Substitutions in a minibinder directed at a PqqA binding protein

A loop proline lay at the centre of the modelled binding site on the target, a PqqA binding protein from Gammaproteobacteria. The starting design, a 92-residue minibinder, faced this proline and its neighbours with four strands. All structures and outcomes described here were computed, and none was measured.

Target sequence: MINQSVPPSLNAMFRLQWEQAQDCYVLLFPEGMVKLNGSAGEIMQLVDGINKVSDIINMLNKKFPDAGDLTDDVHEFLIAAYDKKWLYYE

Starting binder: NPPKPISLEELEKKLEELRKEIEKEYGVKVEYRISKIKDEDGNITAYTFVVQIPDPNPEYLDIYHVYIYRVVDNKALLISKWRVRKPKKKEQ

A model of the two together, with the target as the first chain:
């Protein structure tokens, strides 16, 4: 699922944390942790319950102008993250 | 005081202390579990310590106290600690 009008928020059971020793973001939760690749980390750090999906895409397109339009990549990630219950739309 | 790495023997004692402190805070025996997080070679890279207490508020299922220790040079370093109330019907 993806919602274009409601900003996504991190699920309260999860914490996004930078891990200096691994040079990446990790998602921490009661039963473990998930290591995020670079693009997943870039997207998840913009998920704050304030940025709409379009805002996230615009910010990433500006930050990575040589990557082309990131709309489909961001949509695909956010759909998968929602299915994994990492985030929700309130 | 900032957390410092502790030996795995000290970790065992520390987790028992944490469990007892939480039991005292809530006035009940608590359910708890320890999970080992491993890399692809099977080496333990972290421990999670989770205490789970039924929430008296009917809007929530449980209260979780979560401690995560990263393994560094055969020692354990506390890297995250939080308390969270798991809401009922958070799923779509």

Each mutant was made from, and compared with, the best design so far, called the parent. Target residues are labelled as such, and all others belong to the binder.

R33E reversed the charge of a first-strand arginine that lay against target E31 and formed a salt bridge with it. The substitution was predicted to be a major setback. The mutant could not be placed reliably, probably because an attraction had become a repulsion between two carboxylates.

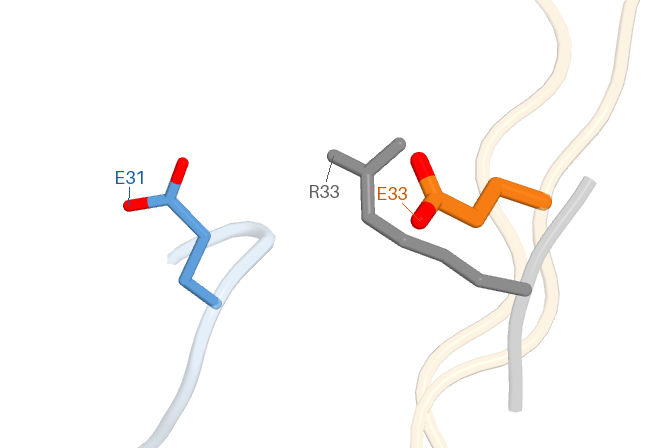
R33E beside target E31, with the old side chain in gray, the new one in orange and the target in blue. Throughout, dashed lines are the polar contacts of just the one model drawn; the text goes by what most predictions agree on, which may be fewer bonds.

R70Y replaced the third-strand arginine that formed a salt bridge with target E19. Once it was introduced, the modelled binder became neither appreciably tighter nor weaker, and the parent was kept. The tyrosine hydrogen-bonded to target E19 and rested against target E19 and M33, which may have offset the lost charge pair.

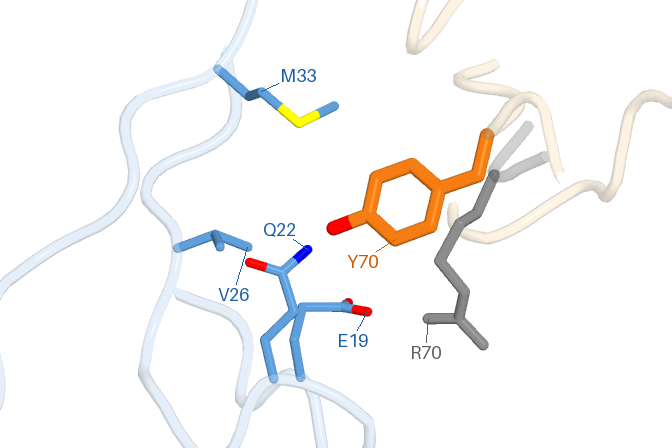
R70Y with target E19, Q22, V26 and M33.

I68N/R70E altered the same arginine and a nearby isoleucine that touched target L28. As a result, predicted affinity decreased, and no dependable binding geometry emerged. Lost hydrophobic contact and repulsion from target E19 were both plausible causes, but could not be separated.

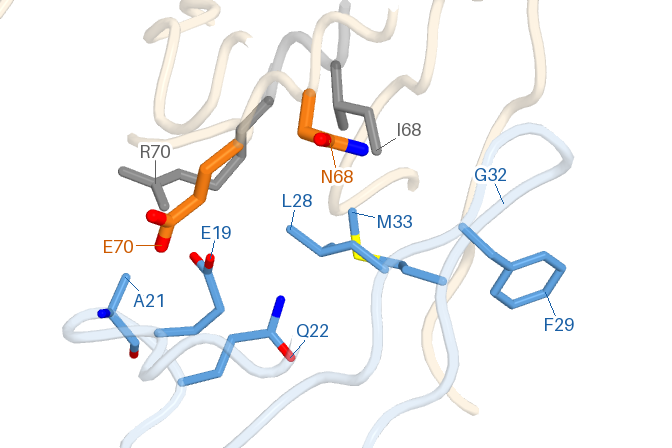
I68N/R70E among target residues including E19, L28 and M33.

V66F enlarged a third-strand valine that sat against target P30. With the phenylalanine in place, the binder was expected to bind worse. Its position on the target became uncertain, suggesting that the ring was too bulky for the space beside the proline.

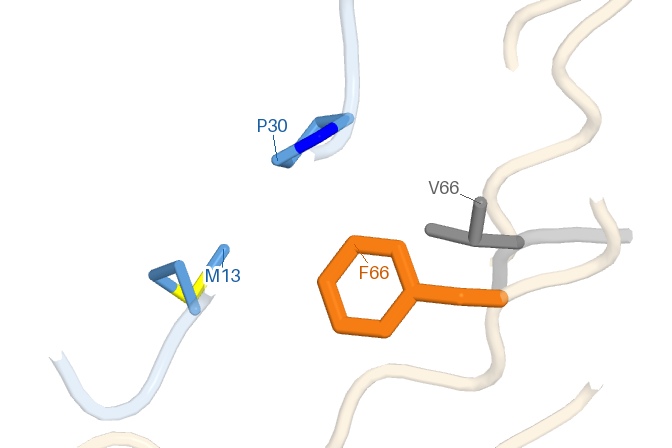
V66F with target M13 and P30.

V50I/Q92I changed a second-strand valine, also against target P30, and the terminal glutamine, which had no steady partner. In this binder, the pair greatly reduced predicted binding and left the complex poorly defined. One extra carbon may have crowded the proline, although an effect of Q92I could not be excluded.

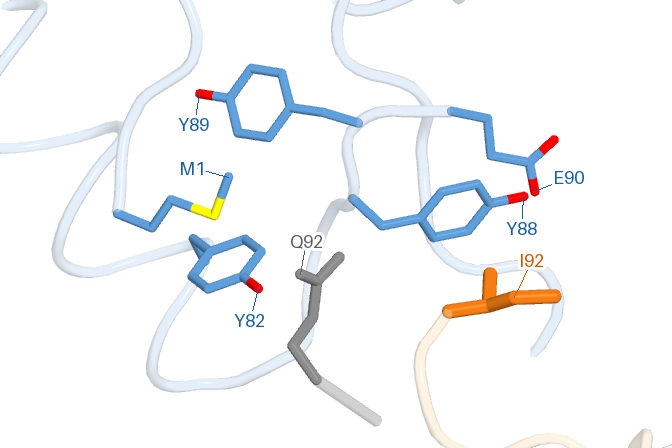
Q92I near target Y88, Y89 and E90, with the mutant superimposed on the parent's pose.

V66M put a long, flexible side chain in place of the third-strand valine on target P30. The prediction marked it as a setback. Methionine reached target M13 as well as target P30, but packing was lost between R33 and target E31, I68 and target L28, and K86 and target M13. The added length may have disturbed the fit across the sheet.

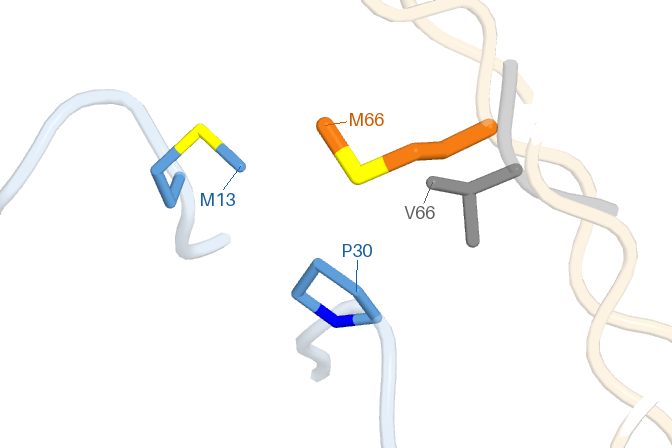
V66M with target M13 and P30.

V66K exchanged the same proline-facing valine for lysine. Once it was introduced, the design became a far weaker binder in the model, with no reliable placement. Lysine probably combined the excess size of the other substitutions here with the cost of burying a charge.

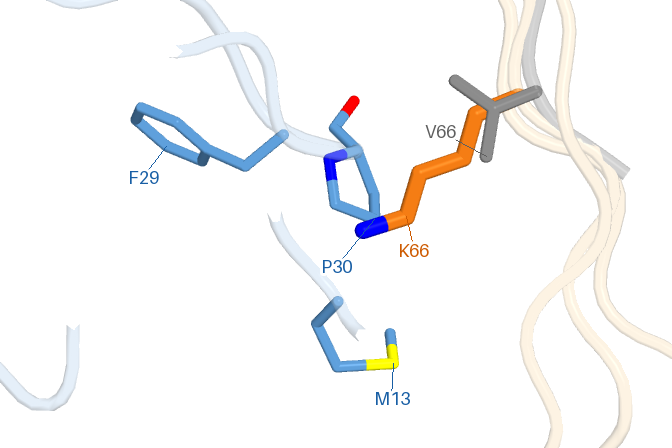
V66K with target M13, F29 and P30, with the mutant superimposed on the parent's pose.

E91Q neutralised a glutamate in the C-terminal loop that made no consistent contact. Computed affinity held at about the same level, and the parent was retained. The glutamine touched target Y88, but this peripheral contact apparently added little.

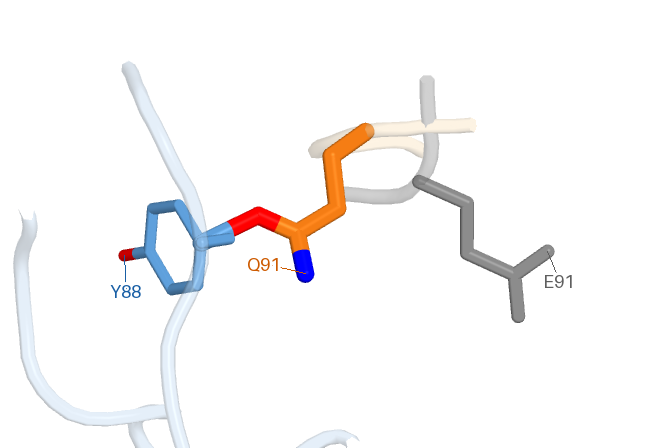
E91Q beside target Y88, with the parent superimposed on the mutant's pose.

V50Y/W82H replaced a valine on target P30 and the fourth-strand tryptophan that lay across target R15, L28 and F29. With both in place, the binder was expected to bind worse, and its orientation was unresolved. Tyrosine may have crowded the proline, or the smaller, more polar histidine may have covered the tryptophan's patch poorly.

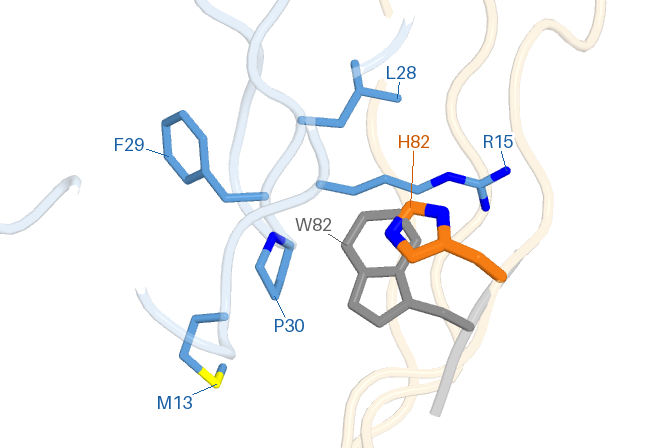
W82H with target M13, R15, L28, F29 and P30.

K90Y changed a lysine in the C-terminal loop that only grazed target Y88 and E90. In this binder, the substitution boosted predicted binding, and the mutant became the parent. The tyrosine settled against target N11, A12, M13 and Y88, and hydrogen-bonded to target Y88 and the backbone of target A12. A broad ring with a polar tip probably suited this mixed surface and anchored the loop.

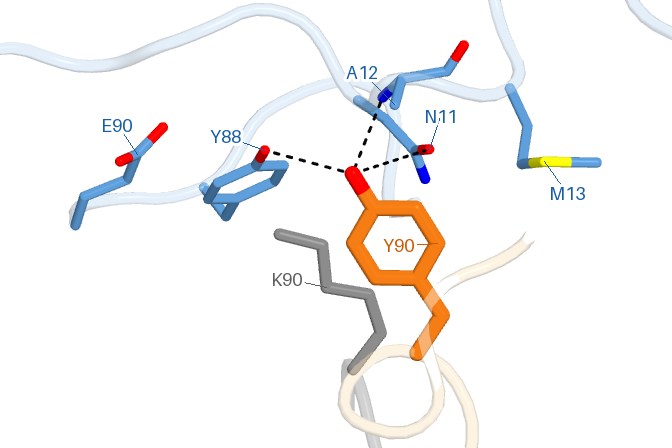
K90Y with target N11, A12, M13, Y88 and E90.

A46E/K86G altered a second-strand alanine that brushed target M33 and a fourth-strand lysine that lay on target M13. The pair was predicted to be a severe setback, and gave no trustworthy complex. Glutamate may have been unwelcome beside a nonpolar methionine, while glycine removed a contacting side chain and may have loosened the strand.

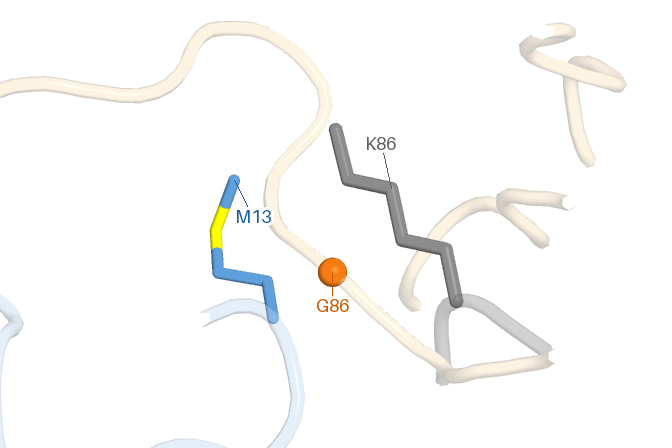
K86G beside target M13.

I37Y/Y64F replaced a first-strand isoleucine on target G32 and M33 and a third-strand tyrosine on target M13 and P30. Once both were introduced, the modelled binder became much weaker. F64 kept both partners, whereas Y37 touched only target M33. This suggested a poorer fit over the target glycine, although neither substitution was tested alone.

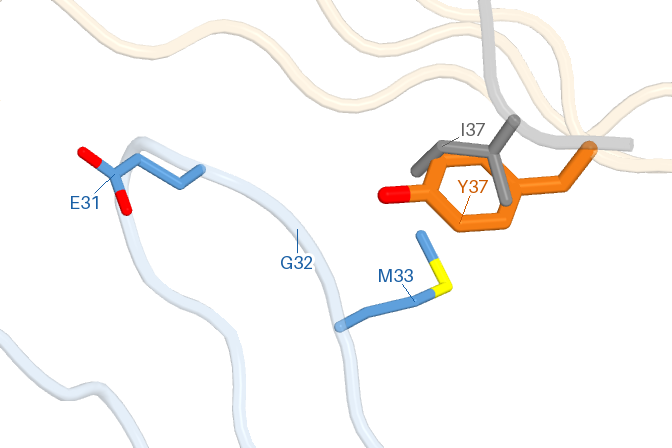
I37Y with target E31, G32 and M33.

I37S shortened the same isoleucine over target G32 and M33. As a result, predicted affinity decreased sharply. Serine scarcely reached target M33. Both replacements at this position had lost contact with target G32, so a medium-sized aliphatic side chain seemed the best match.

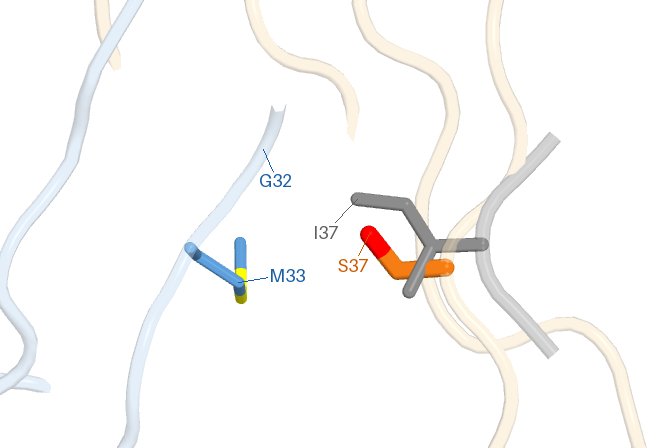
I37S with target G32 and M33.

I79T changed a fourth-strand isoleucine that leaned on target E19 and made a backbone hydrogen bond to target Q17. With threonine in place, the binder was expected to bind worse. Only a glancing contact with target Q17 remained, suggesting that the larger side chain had helped hold the backbone in position.

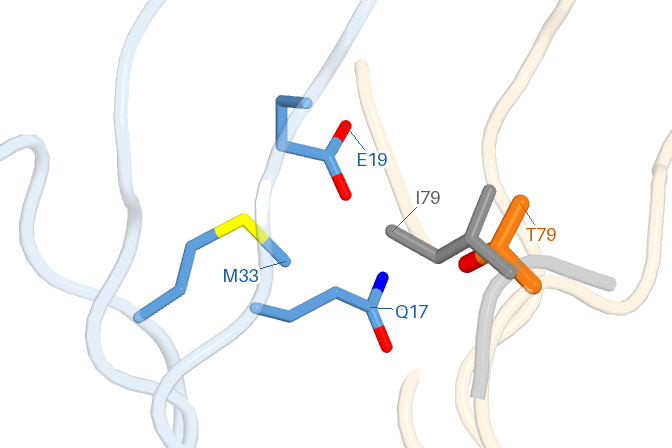
I79T with target Q17, E19 and M33.

V84A trimmed a fourth-strand valine that touched target A12 and M13. In this binder, it boosted computed binding and was carried forward. Alanine touched only target M13, but W82 gained a hydrogen bond to that residue's backbone and P87 came against target A12. The smaller side chain probably let the strand sit closer.

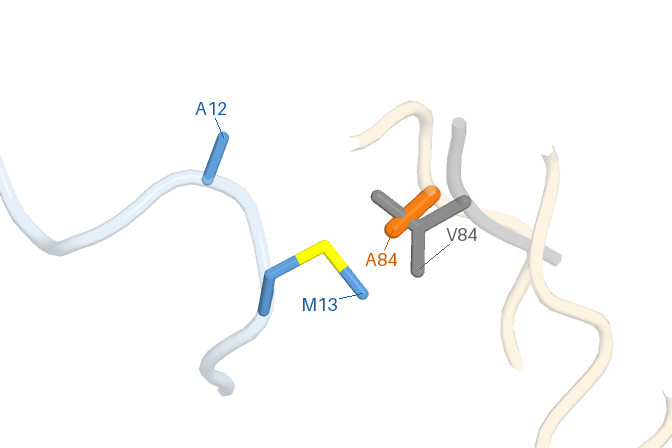
V84A with target A12 and M13.

Y90M replaced the loop tyrosine, which in this parent contacted target N11, A12 and Y88 and hydrogen-bonded to the backbone of target A12. It was predicted to be a large setback. Methionine kept the packing but lost that bond. The hydrogen bond from W82 to target M13 and a salt bridge from K89 to target E90 also disappeared, suggesting that tyrosine had steadied the surrounding interface.

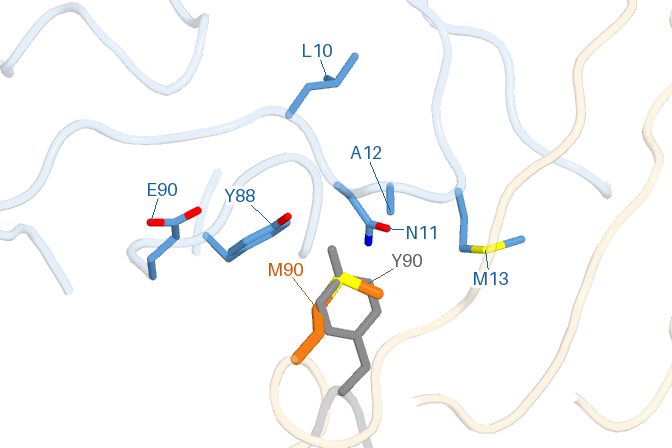
Y90M with target L10, N11, A12, M13, Y88 and E90.

Q52I/K86Y changed a second-strand glutamine with no lasting target contact and the lysine on target M13. Once the pair was introduced, the design became a tighter binder in the model and was adopted as the parent. I52 likewise made no steady contact and Y86 still lay on target M13, so the contacts did not explain the gain. Aromatic packing against methionine or isoleucine's preference for strands could have contributed.

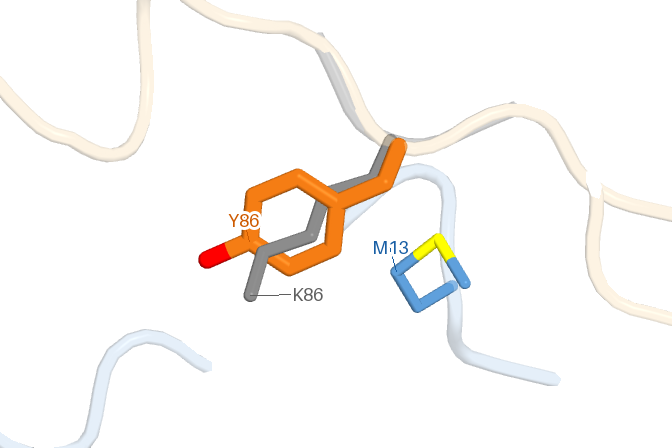
K86Y beside target M13.

Y90M was then made in the new parent, where tyrosine still touched target N11, A12 and Y88 and bonded to the backbone of target A12. As a result, predicted affinity again decreased greatly. Methionine retained only target Y88, and W82 shifted its hydrogen bond from the backbone of target M13 to that of target A12. I37 lost target M33 and Y64 lost target P30. New packing of T48 on target P30 and W82 on target F14 apparently did not compensate.

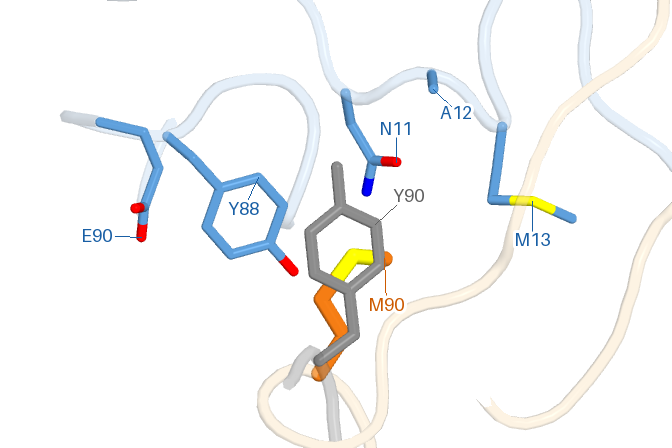
Y90M with target N11, A12, M13, Y88 and E90.

The best design overall carried Q52I/V84A/K86Y/K90Y. It was predicted to bind far better than the starting design, and its interface was modelled with confidence.

Final binder: NPPKPISLEELEKKLEELRKEIEKEYGVKVEYRISKIKDEDGNITAYTFVVIIPDPNPEYLDIYHVYIYRVVDNKALLISKWRARYPKKYEQ

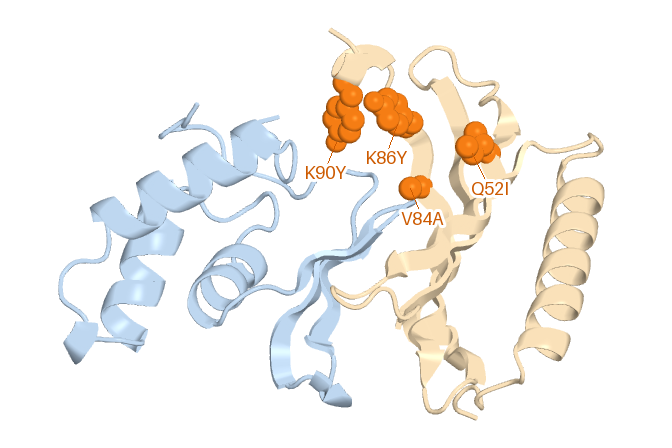
The final complex, with the target in pale blue, the binder in pale orange and the side chains that differ from the start as orange spheres.

Taken together, the predictions favored a closely fitted, largely nonpolar sheet: compact valines at 50 and 66 against target P30, isoleucine at 37 over target G32 and M33, and tryptophan at 82 across target R15, L28 and F29. Around target M13, they favored a small residue at 84 and accommodated tyrosines at 64 and 86. The evidence for positions 50, 64, 82 and 86 came only from paired substitutions.

The favored polar contacts were a positive charge at 33 for target E31, arginine or tyrosine at 70 for target E19, and a backbone hydrogen bond from isoleucine at 79 to target Q17. Tyrosine at 90 supplied both packing and a bond to the backbone of target A12, a combination that methionine could not match. The predictions argued against acidic residues facing target E31 or E19, larger or charged side chains beside target P30, and small polar replacements for the isoleucines at 37 and 79.